# Designing a minibinder against a Gemmatimonadota Hpt domain

This site asks one binder to suit two kinds of chemistry. A patch of hydrophobic side chains needs covering, while the helical surface beside it mixes arginines with acidic residues, so a charge that attracts one neighbor may repel another. The target is an Hpt domain-containing protein from a Gemmatimonadota bacterium, and the binder has 67 residues.

Target sequence: MTAAFIPSGQPEPEFMARIREMFVEGLPDRLARMRRGLERVEADLREGRPPAAHGVEDLFLAAHSLKGTAPSVGAVDVGWESGRLSETAEDWSPENPPDPDQLTRARSALSRVEQACEAYRSQWAAAQGPPSDSGTDTRSG

Starting binder: SIEAFFKDVKKIIEETKPESFEELKKYLLKSPSFLELVKQGVPEKALDFLFNQAEDDLNRYLLKQNQ

A model of the two together, with the target as the first chain:
Amino acid sequence: MTAAFIPSGQPEPEFMARIREMFVEGLPDRLARMRRGLERVEADLREGRPPAAHGVEDLFLAAHSLKGTAPSVGAVDVGWESGRLSETAEDWSPENPPDPDQLTRARSALSRVEQACEAYRSQWAAAQGPPSDSGTDTRSG
Amino acid sequence: SIEAFFKDVKKIIEETKPESFEELKKYLLKSPSFLELVKQGVPEKALDFLFNQAEDDLNRYLLKQNQ
Repeated sequence: MTAAFIPSGQPEPEFMARIREMFVEGLPDRLARMRRGLERVEADLREGRPPAAHGVEDLFLAAHSLKGTAPSVGAVDVGWESGRLSETAEDWSPENPPDPDQLTRARSALSRVEQACEAYRSQWAAAQGPPSDSGTDTRSG
Repeated sequence: SIEAFFKDVKKIIEETKPESFEELKKYLLKSPSFLELVKQGVPEKALDFLFNQAEDDLNRYLLKQNQ
């Protein structure tokens, strides 16, 4: 018998289900942070000001978090698109503001992150079943 | 438990005020909640998720401190 089997503790599927749930439950906040951050950067640049550090950081850190967590839960598209967004914004600062092409790319990437997150959430929700009594033995049946 | 892990994350951030994720990680790797998860055989992908989430918690804390 090899040591590859997990002999005790919580079953592997239960842990994976819980981190998937945590990931999905955290999506609205991460999306809100990215939207607020990009909107602030856009507004500052529109007014001829350097982007506020907290706006850049709201955008980058939330995208970075999605890039880091998505692979663990099989959210491939979320990981890919949030990674592209984080790379685009990585060096942005009040001293190194985005140029118009970078801003356009970031806006497009955010839209794709939003779409990927909604797709993942929808698939996850379908696997959960109806909110009431979704745990009844429909699948085992 | 996962819940215990994030209680430890919050406690460590509040008590030690780490300035980087590397500092936070040093404390987490020694924490009872992390050691219990390893003992239970929690998959590396799930542990990676937990640490990435903890990093976000720290970064949000640090961002708030600089405002």

All structures and effects on binding come from a model's assessment of the interface, not from measurement. Each trial alters the working design, the best one so far, and is compared with it. Substitution positions always refer to the binder.

## F to A at position 49, L to P at position 63

With these substitutions, the design is predicted to bind far worse. Both lie in binder helix 4, where F49 nestles among target I19, M22, F23, T69, S72 and V73, and L63 rests against target H54 and E57. The variant cannot be placed reliably, so its contacts are unknown. Alanine probably leaves a cavity, and proline may distort the helix.

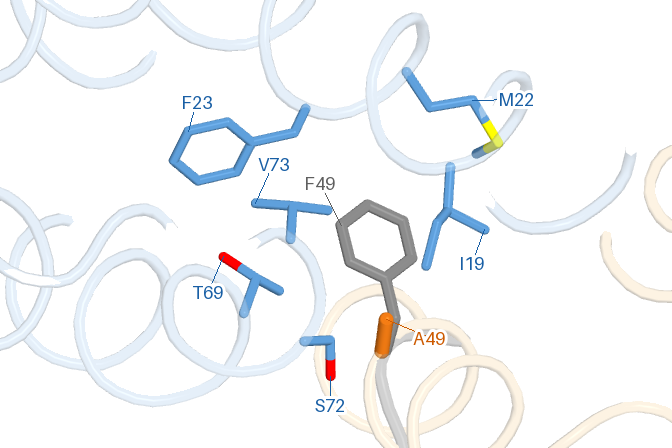
F to A at position 49, overlaid on the earlier pose near target I19, M22 and F23, with the old side chain gray, the new one orange and target residues blue. Only one of the repeated predictions is pictured each time, with dashes for its possible hydrogen bonds; the description keeps to bonds found in a majority of the models.

## F to N at position 49, L to Q at position 50

This variant is expected to be a much weaker binder. It replaces the F49 ring and neighboring L50, which only grazes target I19, with polar amides. Again no reliable binding arrangement emerges. Amides are costly to bury without hydrogen-bond partners, which may be the difficulty.

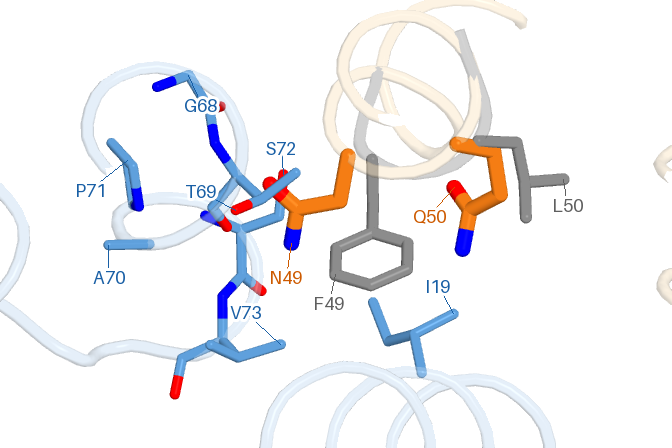
F to N at position 49 and L to Q at position 50, overlaid on the earlier pose near target I19, T69 and V73.

## V to I at position 38, D to Y at position 56

The pair is predicted to stabilize the complex. Position 38, in helix 3, makes no lasting target contact with either residue. In helix 4, D56 forms salt bridges with target R30 and R33 and touches S65. Y56 gives up the bridges, hydrogen-bonds to target D29 and lies against R30, L61, A62 and S65. Binder Q40 and P43 also gain contact with target F15, and binder A46 with target I19.

A broad ring with a polar tip plausibly suits this mixed surface, though I38 may contribute indirectly. Both substitutions enter the working design.

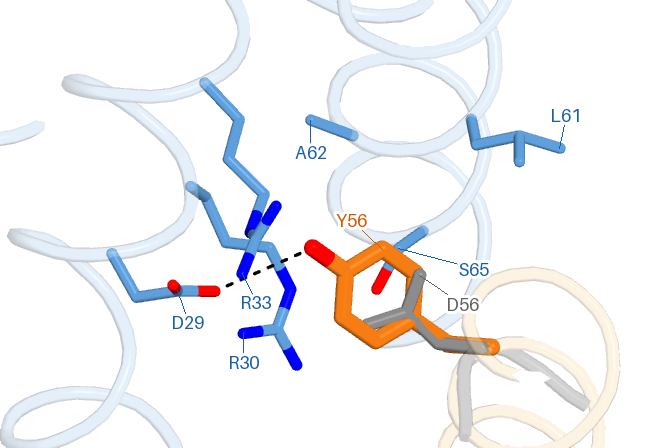
D to Y at position 56, with target D29, R30, R33, L61, A62 and S65.

## N to H at position 52, R to I at position 60

Together these are expected to help. In helix 4, H52 stays against target G68 but lacks the hydrogen bond that N52 makes to its backbone. I60 keeps the contact R60 has with target R33, without putting two positive charges side by side. Relief of that repulsion is a reasonable explanation, although the substitutions are not tested separately. Both are carried forward.

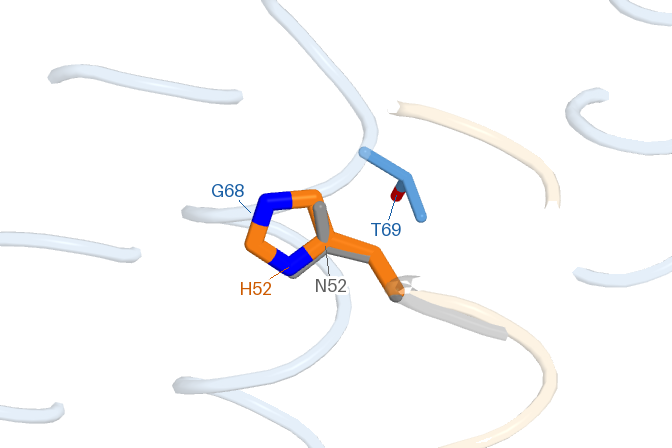
N to H at position 52, with target G68 and T69.

## A to H at position 46, L to F at position 50

The model finds this variant far less likely to bind. Both helix 4 residues grow: H46 reaches target F15 and M16 as well as I19, and F50 presses on target F15 and I19. Meanwhile binder L37 loses target F15, and binder P43 loses F15 and M16. The new rings seem to crowd out existing packing.

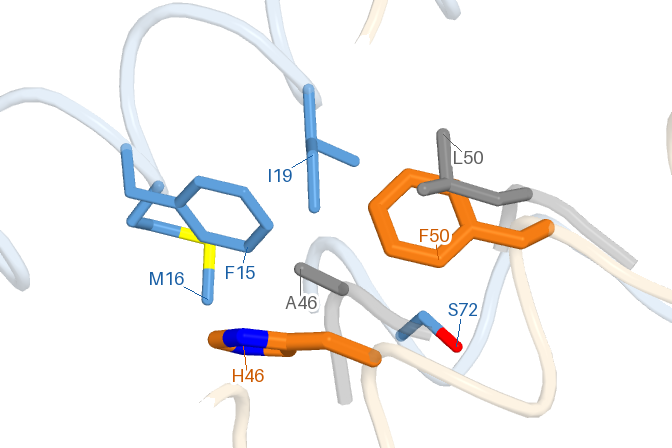
A to H at position 46 and L to F at position 50, with target F15, M16 and I19.

## E to F at position 3, H to T at position 52

Binding is predicted to be worse. In helix 1, E3 forms a salt bridge with target R18, which F3 merely brushes. T52 keeps target G68 and adds T69, and binder L63 gains target D58. The lost charge pair may outweigh these additions, though threonine also favors helices only weakly.

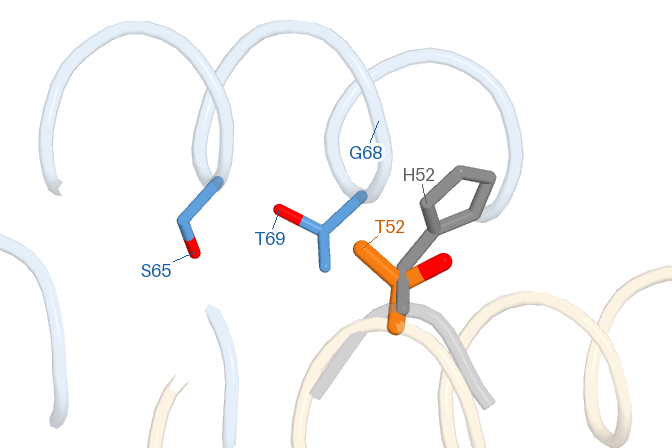
H to T at position 52, with target S65, G68 and T69.

## E to R at position 3, L to F at position 63

These changes are expected to hurt. R3 cannot replace the salt bridge to target R18 and finds no steady partner. F63 extends the leucine's contacts from target H54 and E57 to D58 and L61, but binder Q67 loses target H54. The wider coverage apparently does not make up for the losses.

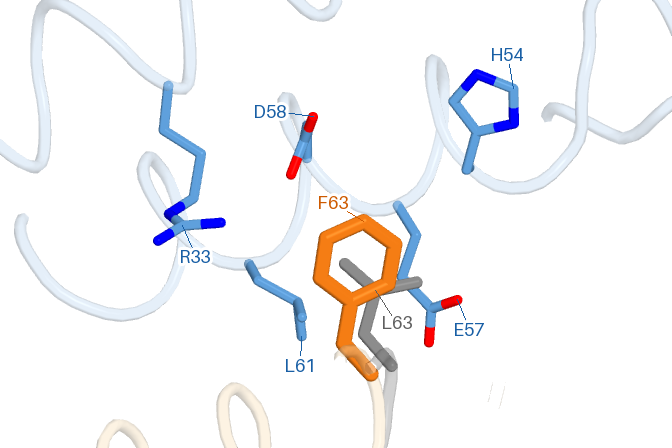
L to F at position 63, with target H54, E57, D58 and L61.

## F to I at position 49, H to E at position 52

A much weaker binder is expected. I49 keeps only target I19 and S72 from the ring's pocket, and the backbone hydrogen bonds from binder positions 45 and 49 to S72 disappear. E52 still touches target G68, while binder Y56 loses its bond to target D29. Hydrophobicity alone seems insufficient at position 49, where isoleucine lacks the ring's reach.

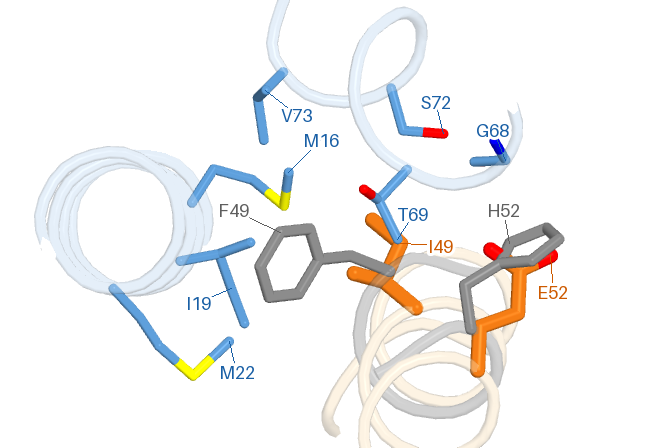
F to I at position 49 and H to E at position 52, with target I19, M22, G68 and S72.

## V to A at position 42, Q to V at position 53

The variant is predicted to bind about as well as the working design. Loop residue 42 still touches target F15 as alanine. In helix 4, V53 gives up the glutamine's hydrogen bond to target R30 and only skims R30 and T69. That bond appears dispensable here, but with no gain the working design stays unchanged.

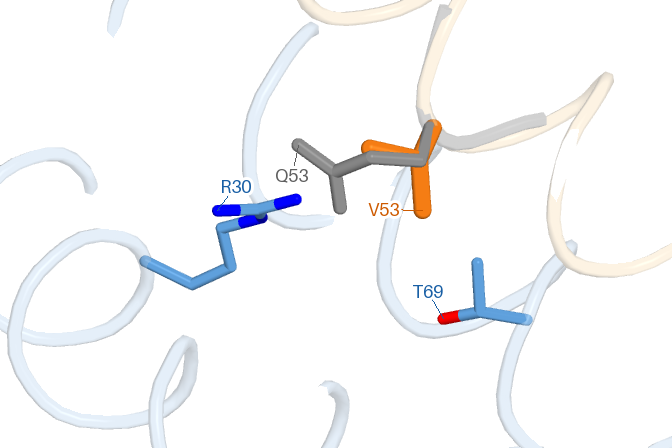
Q to V at position 53, with target R30 and T69.

## F to Q at position 49, N to M at position 59

This combination is predicted to destabilize the complex severely. Q49 touches target I19 and T69 and hydrogen-bonds to S72, but leaves M22, F23 and V73. Further along helix 4, M59 contacts target L61 just as N59 does. Binder P43 also loses target F15 and M16. A polar bond seems a poor exchange for filling the hydrophobic pocket.

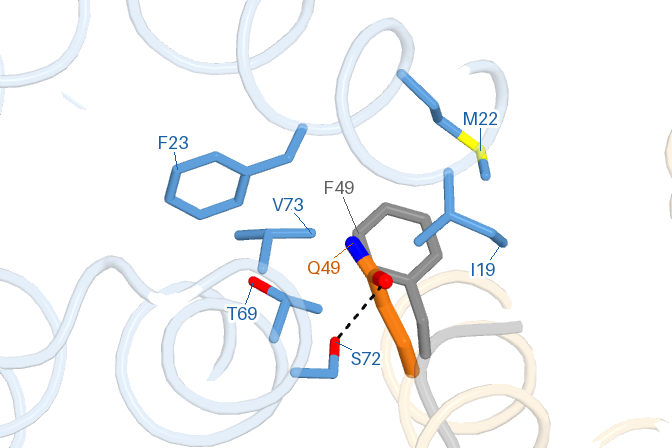
F to Q at position 49, with target I19, M22, F23, T69, S72 and V73.

## Q to S at position 40, Y to L at position 56

By the model, this design is much less likely to bind. In helix 3, Q40 makes a backbone-to-backbone hydrogen bond with target Q10, whereas S40 sits against target F15. L56 retains contact with target R30, L61 and S65, but has no hydroxyl for the bonds Y56 makes to D29 and R33 in the working design. Either loss could matter.

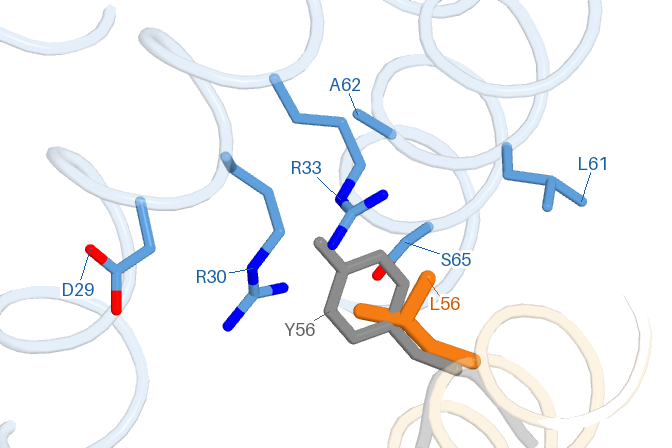
Y to L at position 56, with target D29, R30, R33, L61 and S65.

## G to A at position 41, L to E at position 63

The substitutions are expected to hurt. Loop residue G41 lightly touches target P7 and F15, while A41 has no persistent contact. E63 gains a salt bridge with target R33, but trades the leucine's packing for a place near the negative target residues E57 and D58. Repulsion may offset the bridge. Binder P43, A46 and Q67 also lose contacts.

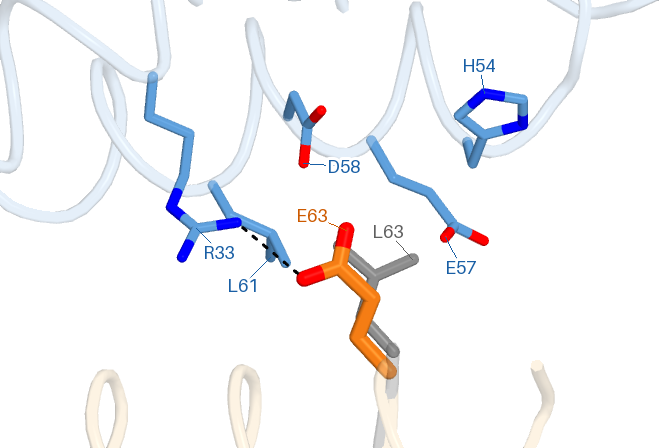
L to E at position 63, with target R33, H54, E57 and D58.

## F to W at position 49, Y to E at position 56

The resulting design is predicted to bind far worse. W49 keeps most of the pocket but loses target V73 and the backbone bond to S72, suggesting an imperfect fit. E56 forms salt bridges with target R30 and R33 and bonds to S65, yet gives up D29 and L61. As with aspartate, pairing charges here may be worth less than tyrosine's coverage, although the tryptophan confounds the comparison.

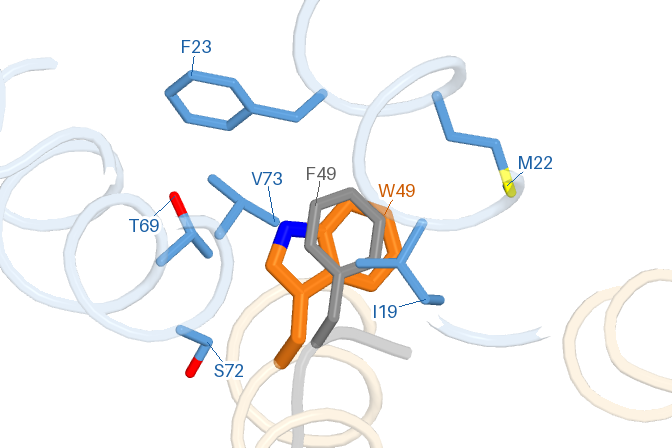
F to W at position 49, with target I19, M22, F23, S72 and V73.

## E to R at position 3, E to P at position 55

This pair is predicted to destabilize the complex greatly. R3 now reaches target E21 and E25 for salt bridges, but lies near the like-charged R18, the former partner of E3. E55 scarcely meets target H64, and P55 has no stable contact. Proline probably disturbs helix 4, consistent with binder F49 losing target V73.

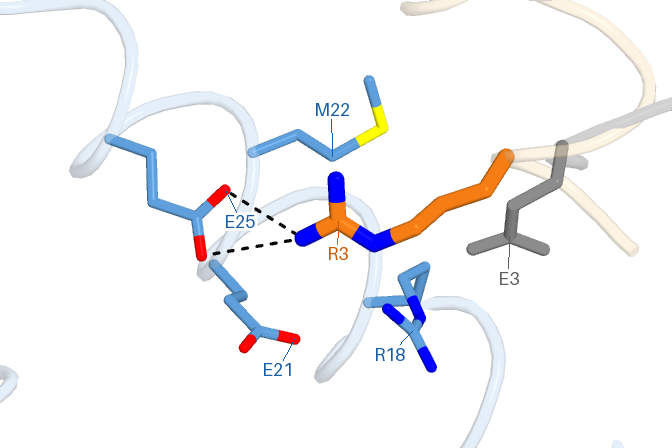
E to R at position 3, with target R18, E21 and E25.

## P to I at position 43, L to Q at position 63

A weaker binder is expected from these changes. Loop residue P43 touches target E12, F15 and M16, whereas I43 keeps only M16. Q63 hydrogen-bonds to target D58 instead of resting on H54 and E57, and binder A46 and Q67 lose contacts too. Thinner packing in both regions is a likely cause.

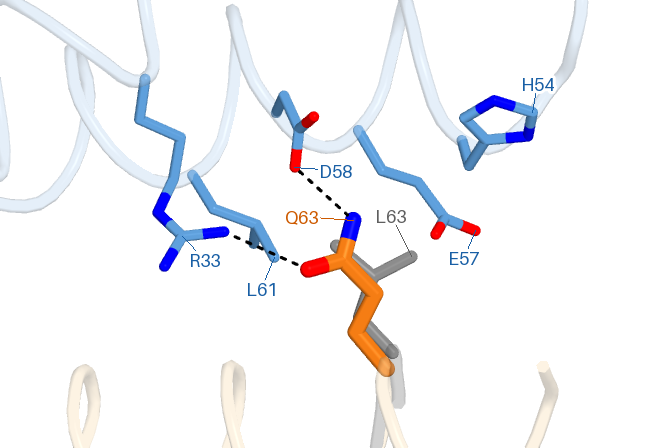
L to Q at position 63, with target H54, E57 and D58.

## F to Y at position 6, P to Q at position 43

The model rates this variant as less likely to bind. In helix 1, F6 leans on target M22, a contact that Y6 does not hold. Q43 keeps target E12 and M16 but loses F15. Both substitutions add polar groups beside hydrophobic target residues, which may explain the result.

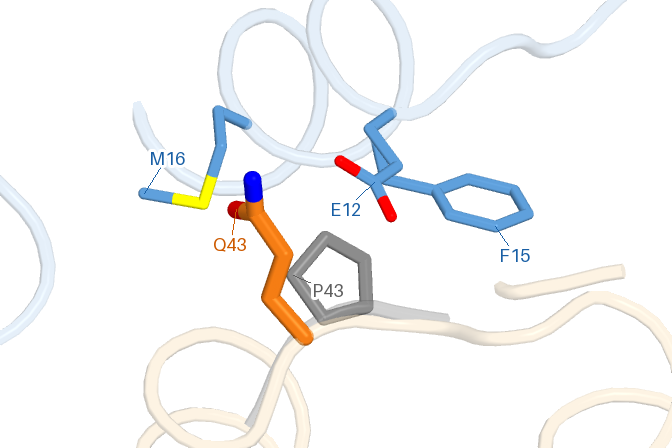
P to Q at position 43, with target E12, F15 and M16.

## The resulting design

The best design carries V to I at position 38, N to H at position 52, D to Y at position 56 and R to I at position 60. It is predicted to bind better than the starting design, with a confidently modelled interface.

Final binder: SIEAFFKDVKKIIEETKPESFEELKKYLLKSPSFLELIKQGVPEKALDFLFHQAEYDLNIYLLKQNQ

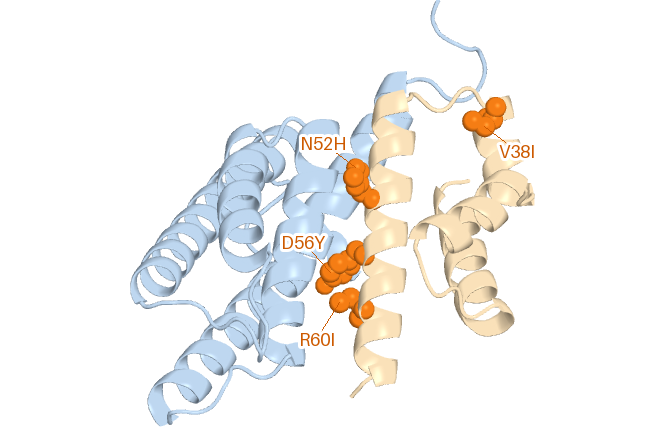
The whole final complex, with the target pale blue, the binder pale orange and side chains that differ from the start as orange spheres.

## What this target wants

Because substitutions come in pairs, single-position preferences are inferences. The predictions most consistently favor phenylalanine at binder position 49, filling the pocket around target I19, M22, F23 and V73. Every variant with a smaller, polar or larger residue there fares far worse. At position 56 they favor tyrosine, which combines packing on target R30 and L61 with hydrogen bonds to D29 and R33.

Around these anchors, the predictions favor an acidic residue at binder position 3 facing target R18, and an uncharged one at position 60 beside target R33. Nonpolar F6, P43 and L63 support the binder's interface, H52 is accommodated against target G68, and positions 42 and 53 appear tolerant. They disfavor added bulk at positions 46 and 50 together, proline within helix 4, and new salt bridges that bring like charges together or sacrifice packing.